The starting design was an antibody Fv modelled against an acylphosphatase from Proteiniclasticum, where it lay across a helix and the neighbouring strands. All structures and binding effects described here, however reasonable they seem, were computed rather than measured.

Target sequence: MKRYLIIFQGRVQGVGFRFFTYETATRLKMTGKVRNMTNGHVECEIQGEPEAFQRFFALIMKGNGFLKIEDYTLKELPVVSEEQSFKIVG

Starting design: VH: QVQLVQSGAEVKKPGASVKVSCKAFGYTFTDYYIHWVRQAPGQGLEWVGWINTKSGETNYAQKFQGRVTMTRDTSISTAYMELSRLRSDDTAVYYCARRPATKLQPDIWGQGTMVTVSS VL: DIQMTQSPSSVSASVGDRVTIACRASESLVFTLNWYQQRPGKAPQLLIYAATFLYSGVPSRFSGSGSGTDFTLTINSLQPEDFATYYCQQASIYTTTFGGGTKLEIK

In silico complex, binder last:
Amino acid sequence: MKRYLIIFQGRVQGVGFRFFTYETATRLKMTGKVRNMTNGHVECEIQGEPEAFQRFFALIMKGNGFLKIEDYTLKELPVVSEEQSFKIVG
Amino acid sequence: QVQLVQSGAEVKKPGASVKVSCKAFGYTFTDYYIHWVRQAPGQGLEWVGWINTKSGETNYAQKFQGRVTMTRDTSISTAYMELSRLRSDDTAVYYCARRPATKLQPDIWGQGTMVTVSS
Amino acid sequence: DIQMTQSPSSVSASVGDRVTIACRASESLVFTLNWYQQRPGKAPQLLIYAATFLYSGVPSRFSGSGSGTDFTLTINSLQPEDFATYYCQQASIYTTTFGGGTKLEIK
Repeated sequence: MKRYLIIFQGRVQGVGFRFFTYETATRLKMTGKVRNMTNGHVECEIQGEPEAFQRFFALIMKGNGFLKIEDYTLKELPVVSEEQSFKIVG
Repeated sequence: QVQLVQSGAEVKKPGASVKVSCKAFGYTFTDYYIHWVRQAPGQGLEWVGWINTKSGETNYAQKFQGRVTMTRDTSISTAYMELSRLRSDDTAVYYCARRPATKLQPDIWGQGTMVTVSS
Repeated sequence: DIQMTQSPSSVSASVGDRVTIACRASESLVFTLNWYQQRPGKAPQLLIYAATFLYSGVPSRFSGSGSGTDFTLTINSLQPEDFATYYCQQASIYTTTFGGGTKLEIK
């Protein structure tokens, strides 16, 4: 079980990205949250097992046909105990 | 100015150990992981493992589990890889490469260290 | 474990040619894919990261594409300095695997 902060840059706001992220995480039974940042980036906290996380990132980078990820950063975070769902929070 | 400088070539007997060093210049050492990758003569690249230079956490390829130890000394910006119980098929050039802690790609590589294991 | 298979293992080409090198993953769980160039006697150099992003200072004649299990490196208008061995690398947070390499030789 690991938790990561991913910040996505590019054409990532106003293109259905947060909902795409929410559906992808939920399908993979991962938990966390996603929000738009004021600088135009998208911030995602994602928690789960390593294999689920690998699949999550691959699907996100493939995209939904409307978004264009131009760069990303990744940082490990402490695991959040008893988190039960993935949420869109802003 | 960004570079990784590795220790010199080594010749070892089977059963011995080798410790290769990798000193970083021109950047903040603890902002980057150090990966170790080897290349046997005439062969492709083979990942050995990584070390998180800030925390000291390591992860090794399954093939090397139990024989490799990766360490670092942040006061001198240096990473180390020690491989024990050497055998002839450990003969290779051993590279270190830095990877930004926030990315998944090694970007700058050291010059390589030739390790020769022969009887 | 994800295995990376490169094809072809070698290719002969002329300056000015367009060359395509393939990299195939054993599973669709490739987290990210990188491409490296290695000239004889030298350390590898990063060309492409996250399948399609050009590393700083890399000429635009290099491009990467693909997703899932199938990835390609393309060199448009081959130059004399491009004769080298090319490696793909899948990278995850925990582990990484290299392809077997493709040697590009001058014809």

Binder residues carry the prefix H: or L: for the heavy or light chain, and target residues carry none. Numbering is sequential along each chain.

The heavy chain bore on the strands. In CDR-H3, H:Thr102 rested against Thr73 and Leu74 and shared a backbone hydrogen bond with the latter, while H:Lys103 formed a salt bridge with Asp71 and a hydrogen bond to the Tyr72 backbone. In CDR-H2, H:Glu57 paired with Lys2 but lay near the similarly charged Glu76.

On the helix, L:Leu29 met Arg55, and L:Phe31 covered Phe53, Gln54 and Phe57. L:Ile93 sat against Tyr4, Phe53 and Leu74, L:Tyr94 touched Pro50 and hydrogen-bonded to Tyr4, and L:Phe53 lay over Glu70 and Asp71. Each variant was made from, and compared with, the best design up to that point, called the working design.

## Variant 1: CDR-L1

The predicted effect of L:Phe31→Lys was negative. The phenylalanine had rested on Phe53, Gln54 and Phe57, whereas the lysine variant could not be placed reliably. A charged amine was probably ill suited to this largely aromatic patch.

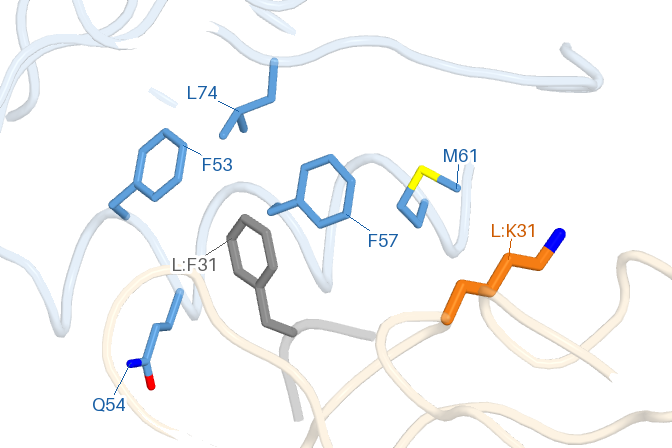
L:Phe31→Lys overlaid on the earlier pose, with the old side chain in gray, the new one in orange, and target residues Phe53, Gln54, Phe57, Met61 and Leu74 in blue. Each close-up shows one of several predicted models, with close polar atoms joined by dashes; only those that persist from model to model count as bonds in the text.

## Variant 2: CDR-H3 and CDR-L1

With H:Lys103→Trp/L:Leu29→His, the modelled interface deteriorated sharply. No dependable pose emerged. Tryptophan could not replace the salt bridge to Asp71, and histidine may have disturbed the contact with Arg55, but the two effects were inseparable.

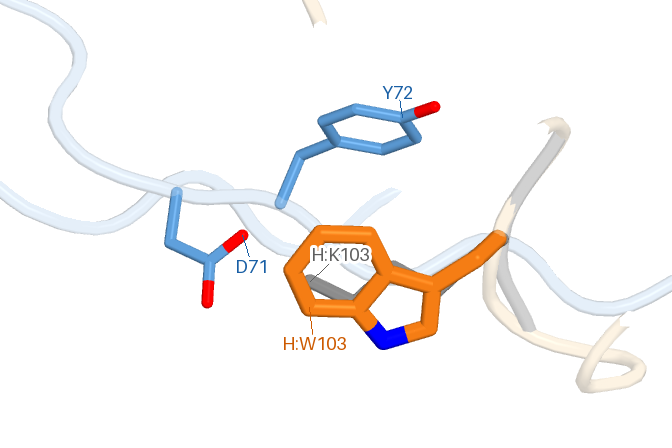
H:Lys103→Trp overlaid on the earlier pose, beside target Asp71 and Tyr72.

## Variant 3: CDR-H3

H:Thr102→Phe had a negative predicted effect. The compact threonine had fitted against Thr73 and Leu74, where the two backbones met. A phenyl ring may have been too bulky for so close an approach, although the new pose was too uncertain to show this.

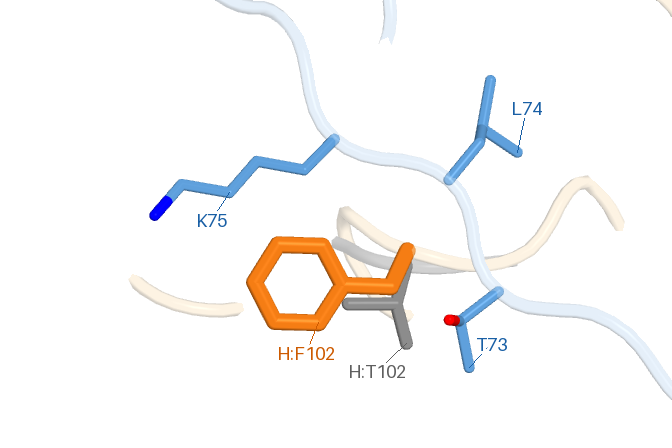
H:Thr102→Phe with target Thr73, Leu74 and Lys75.

## Variant 4: CDR-H3

The modelled interface deteriorated with H:Leu104→Asn. The leucine had only grazed Tyr72, yet its replacement left the pose uncertain. That faint contact did not explain the result.

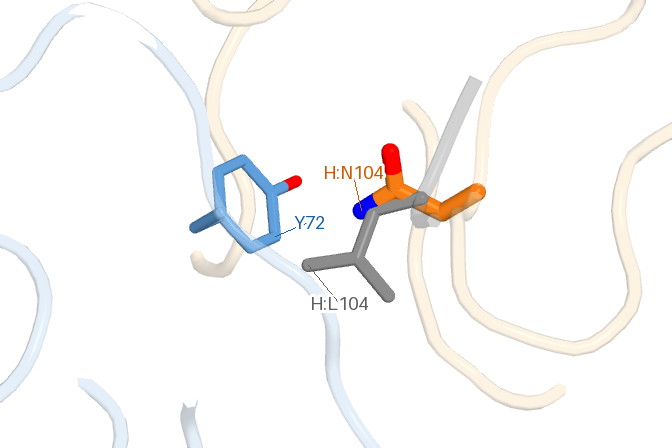
H:Leu104→Asn beside target Tyr72.

## Variant 5: CDR-L3

L:Ser92→Leu left the modelled interface about as good as before. Leucine lay against Gln54, which serine had scarcely reached, and H:Leu104 gained contact with Leu74. Meanwhile L:Phe31 exchanged Gln54 for Met61, suggesting that packing was mostly redistributed. The starting design was retained.

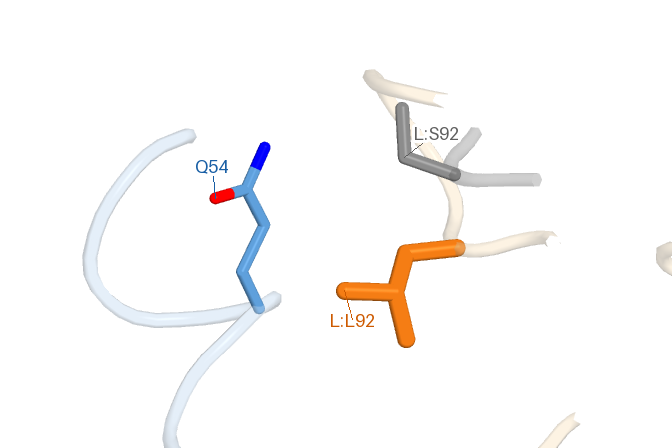
L:Ser92→Leu beside target Gln54.

## Variant 6: CDR-H3 and CDR-L1

For H:Gln105→Gly/L:Phe31→Tyr, the predicted effect was negative. The variant had no trustworthy pose. The glutamine had hardly met Tyr72, but glycine may have loosened its loop, while tyrosine brought a hydroxyl to the position facing Phe53 and Phe57. Either could have been responsible.

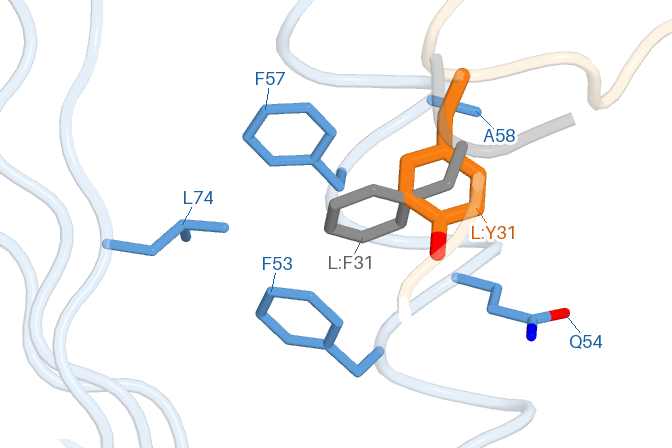
L:Phe31→Tyr among target Phe53, Gln54, Phe57, Ala58 and Leu74.

## Variant 7: CDR-L1

With L:Phe31→Asn, the modelled interface improved. Asparagine gave up the contact with Phe53, stayed against Gln54 and Phe57, and added a hydrogen bond to the Gln54 backbone. The L:Leu29 backbone also bonded to Gln54, and H:Leu104 reached Leu74. A small, neutral amide apparently let the loop settle against the helix. This variant became the working design.

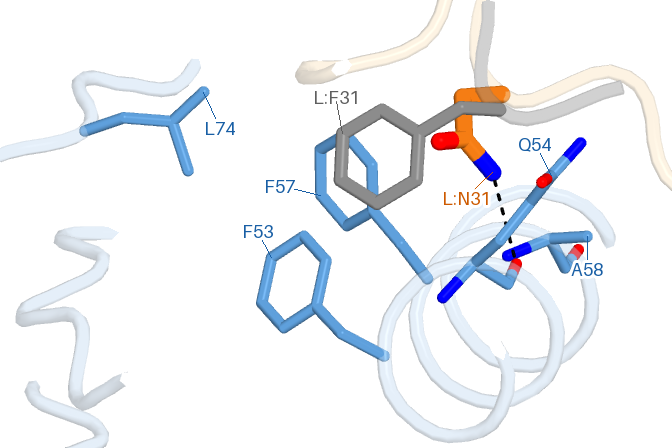
L:Phe31→Asn among target Phe53, Gln54, Phe57, Ala58 and Leu74.

## Variant 8: CDR-L1

The predicted effect of L:Thr32→Asp was neutral. Aspartate turned a marginal contact with Tyr72 into packing and a hydrogen bond. Further bonds linked the H:Leu104 backbone to Tyr72 and L:Tyr49 to Asp71. The cost of stripping water from a carboxylate may have offset these gains, and the mutation was not kept.

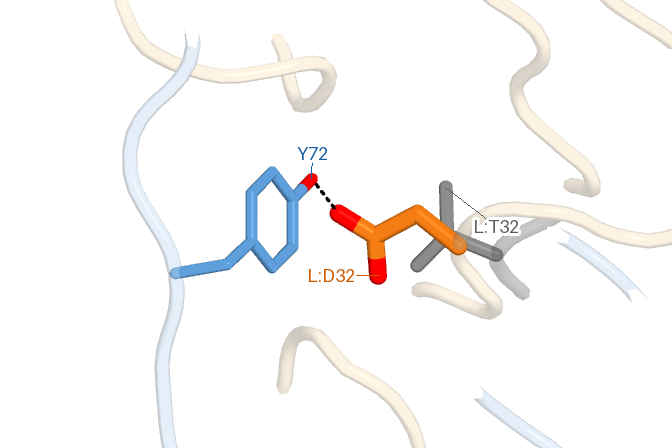
L:Thr32→Asp beside target Tyr72.

## Variant 9: CDR-L2

L:Phe53→Met had a strongly positive predicted effect and was carried forward. Methionine touched Glu70, just as phenylalanine had in the working design. Elsewhere, L:Thr32 settled against Tyr72, hydrogen bonds formed from the H:Leu104 backbone to Tyr72 and from L:Tyr49 to Asp71, and H:Thr102 left Thr73.

A flexible side chain perhaps eased the approach to this strand. However, the same two bonds had appeared in variant 8 without net benefit, so the contacts did not fully explain the gain.

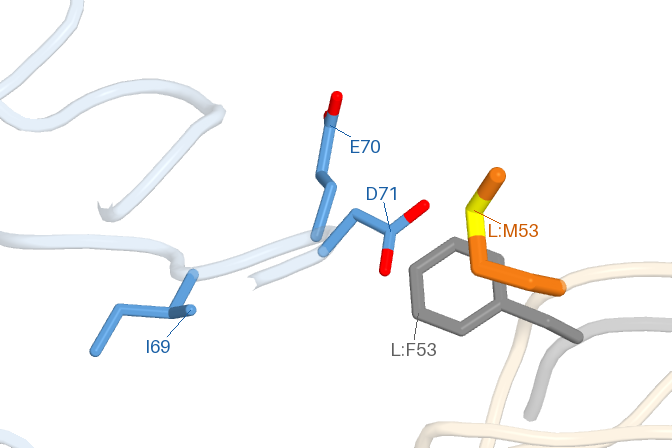
L:Phe53→Met with target Ile69, Glu70 and Asp71.

## Variant 10: CDR-L2 and CDR-L3

The modelled interface improved with L:Ala50→Met/L:Tyr94→Trp, and both mutations entered the working design. Where alanine had only brushed Glu70 and Tyr72, methionine stretched along Ile69, Glu70, Asp71 and Tyr72. Tryptophan lost the tyrosine's hydrogen bond to Tyr4 but covered Lys2, Tyr4 and Phe53 as well as Pro50.

H:Thr102 regained Thr73, while L:Thr32 parted from Tyr72, L:Tyr49 from Asp71 and L:Met53 from Glu70. Broader packing probably outweighed these losses, although neither mutation could be credited alone.

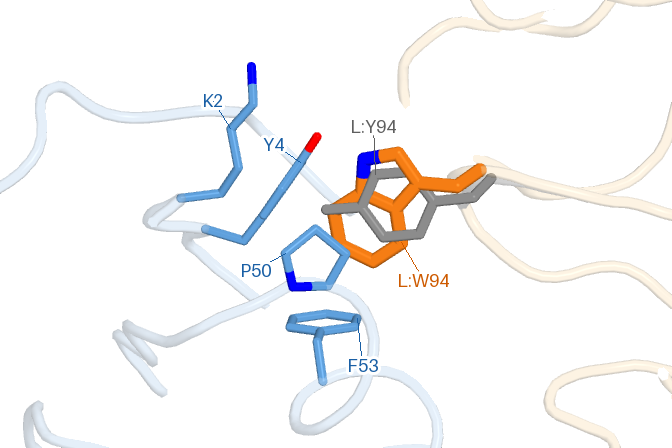
L:Tyr94→Trp with target Lys2, Tyr4, Pro50 and Phe53.

## Variant 11: CDR-L3

L:Ile93→Val made no appreciable predicted difference. The shorter valine kept Tyr4 and Phe53 but missed Leu74, and L:Trp94 drew away from Tyr4 and Phe53. The site seemed to tolerate a slightly smaller hydrophobic residue, but isoleucine stayed.

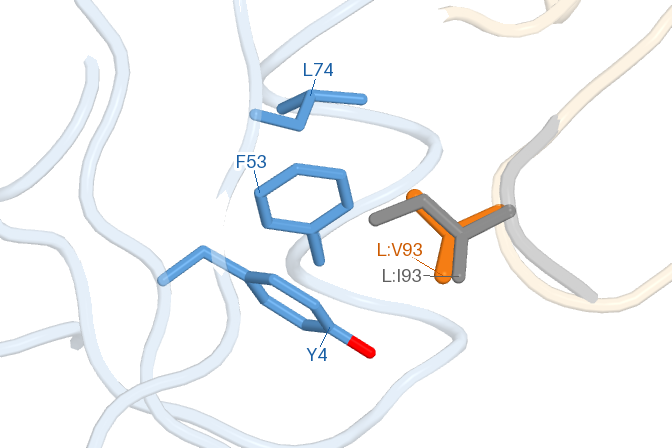
L:Ile93→Val with target Tyr4, Phe53 and Leu74.

## Variant 12: CDR-L1

After L:Asn31→Tyr, the modelled interface deteriorated. The ring extended beyond Gln54 and Phe57 to Ala58 and Met61, but forfeited the hydrogen bond to the Gln54 backbone. H:Leu104 lost a contact with Phe57 and its bond to Tyr72, and L:Met50 lost Ile69. Extra bulk on the helix apparently compromised the fit elsewhere.

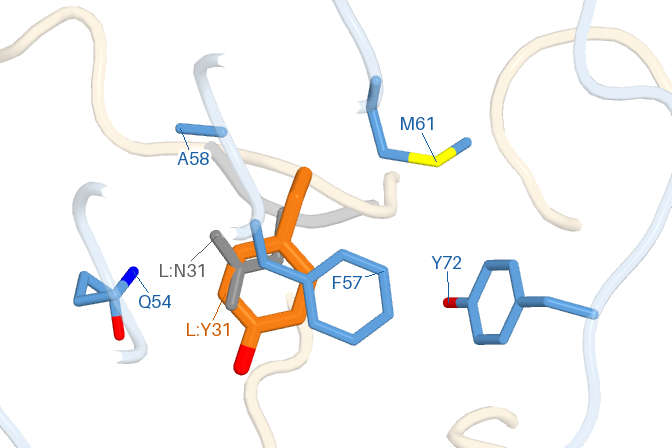
L:Asn31→Tyr among target Gln54, Phe57, Ala58, Met61 and Tyr72.

## Variant 13: CDR-L1 and CDR-L3

The predicted effect of L:Leu29→Pro/L:Ser92→Arg was strongly negative. Proline touched Gln54 and Ala58 instead of Arg55, and the backbone hydrogen bond to Gln54 vanished, consistent with proline's lack of an amide hydrogen. Arginine merely rested on Gln54, as serine by then did, and L:Met50 lost Glu70. The missing bond was a plausible cause, but arginine could have contributed.

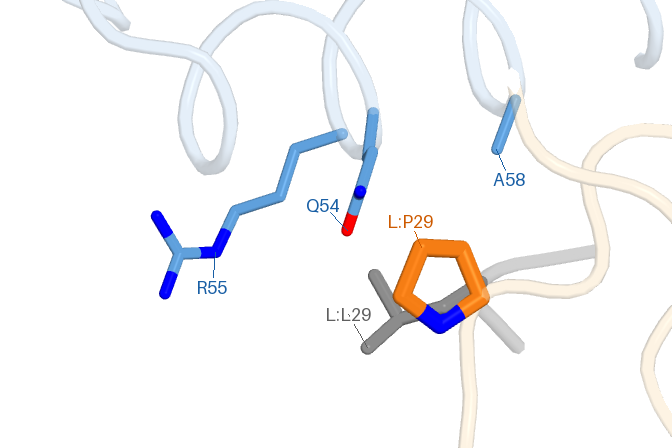
L:Leu29→Pro with target Gln54, Arg55 and Ala58.

## Variant 14: CDR-L1

With L:Leu29→Asp/L:Asn31→Leu, the modelled interface deteriorated severely. Aspartate only skimmed Arg55 and Ala58, forming no salt bridge. The new leucine kept contact with Gln54 and Phe57, but its side chain could not hydrogen-bond. Both positions lost their bonds to Gln54, which probably mattered, and L:Met50 and L:Trp94 lost Glu70 and Tyr4, respectively.

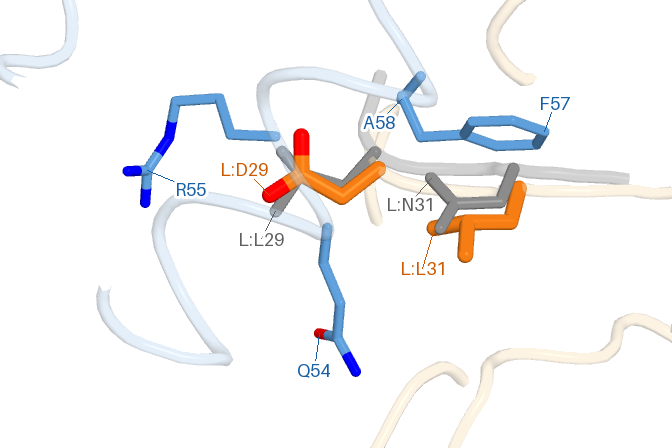
L:Leu29→Asp/L:Asn31→Leu with target Gln54, Arg55, Phe57 and Ala58.

## Variant 15: CDR-H3 and CDR-L1

H:Lys103→Tyr/L:Asn31→Leu had a large negative predicted effect. The complex could not be modelled with confidence. The pair removed both the charge that met Asp71 and the amide that bonded to the Gln54 backbone, so polar anchoring on the strand and the helix may have suffered together.

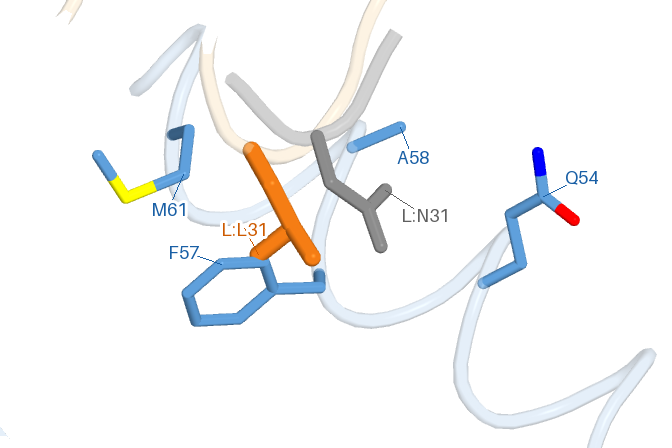
L:Asn31→Leu overlaid on the earlier pose, with target Gln54, Phe57, Ala58 and Met61.

## Variant 16: CDR-H3

For H:Gln105→Met, the predicted effect was negligible. Glutamine had lain at the fringe of Tyr72, and methionine found no lasting partner, while L:Met50 slipped from Ile69. The position appeared peripheral, and glutamine was retained.

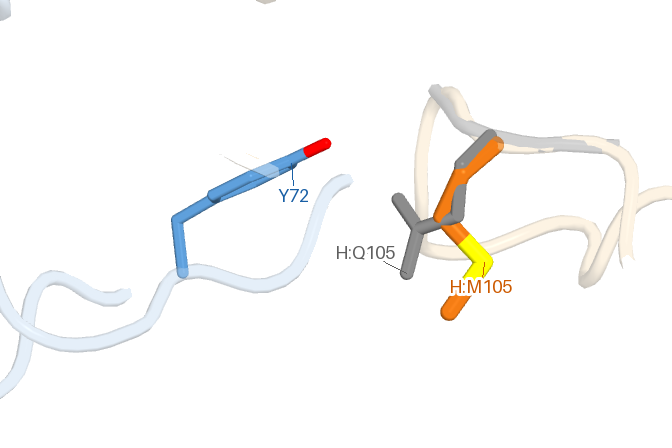
H:Gln105→Met with target Tyr72.

## Variant 17: CDR-L1 and CDR-L3

The modelled interface deteriorated greatly with L:Asn31→Asp/L:Trp94→Arg. Aspartate lay against Gln54, Phe57 and Ala58, bonding to the backbone of Ala58 rather than Gln54. Arginine kept Pro50 and hydrogen-bonded to Tyr4, but gave up the broad coverage of tryptophan and put a positive charge near Lys2.

Although L:Ile93 gained Phe57, L:Leu29 lost its bond to Gln54, and L:Met50 left Ile69 and Glu70. Charge repulsion and a displaced CDR-L1 were both possible causes.

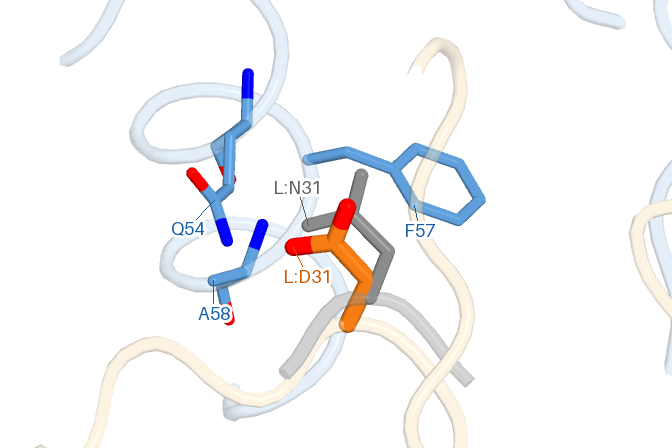
L:Asn31→Asp with target Gln54, Phe57 and Ala58.

## The final design and the target's preferences

The best design overall was variant 10, which differed from the start by L:Phe31→Asn/L:Ala50→Met/L:Phe53→Met/L:Tyr94→Trp. Its interface was modelled with confidence and was greatly improved over the starting one.

Final design: VH: QVQLVQSGAEVKKPGASVKVSCKAFGYTFTDYYIHWVRQAPGQGLEWVGWINTKSGETNYAQKFQGRVTMTRDTSISTAYMELSRLRSDDTAVYYCARRPATKLQPDIWGQGTMVTVSS VL: DIQMTQSPSSVSASVGDRVTIACRASESLVNTLNWYQQRPGKAPQLLIYMATMLYSGVPSRFSGSGSGTDFTLTINSLQPEDFATYYCQQASIWTTTFGGGTKLEIK

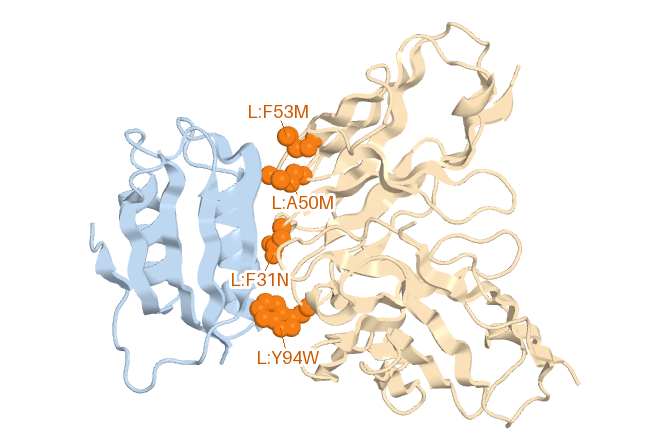
The whole final complex, with the target in pale blue, the binder in pale orange and the side chains that differ from the start as orange spheres.

Along the strands, the predictions favored keeping the heavy chain's anchors: a compact H:Thr102 paired with the Leu74 backbone, a positive H:Lys103 opposite Asp71, and a hydrophobic H:Leu104 among Phe57, Tyr72 and Leu74. The salt bridge from H:Glu57 to Lys2 persisted but was never tested. In CDR-L2, flexible L:Met53 was much preferred to phenylalanine. The long L:Met50, spanning Ile69 to Tyr72, was favored jointly with the broad L:Trp94 over Lys2, Tyr4, Pro50 and Phe53. Beside that ring, either L:Ile93 or a valine served.

On the helix, the predictions favored the small, neutral L:Asn31 together with L:Leu29, which held Gln54 through two hydrogen bonds. They argued against lysine or aromatic rings in place of L:Asn31, a large ring in place of H:Thr102, and a polar amide in place of H:Leu104. Replacing L:Leu29 or H:Lys103, or setting a positive charge near Lys2, was also disfavored, though only in paired mutations. Added contacts alone did not ensure a positive predicted effect, and the favored designs combined close packing with intact polar anchors on both helix and strand.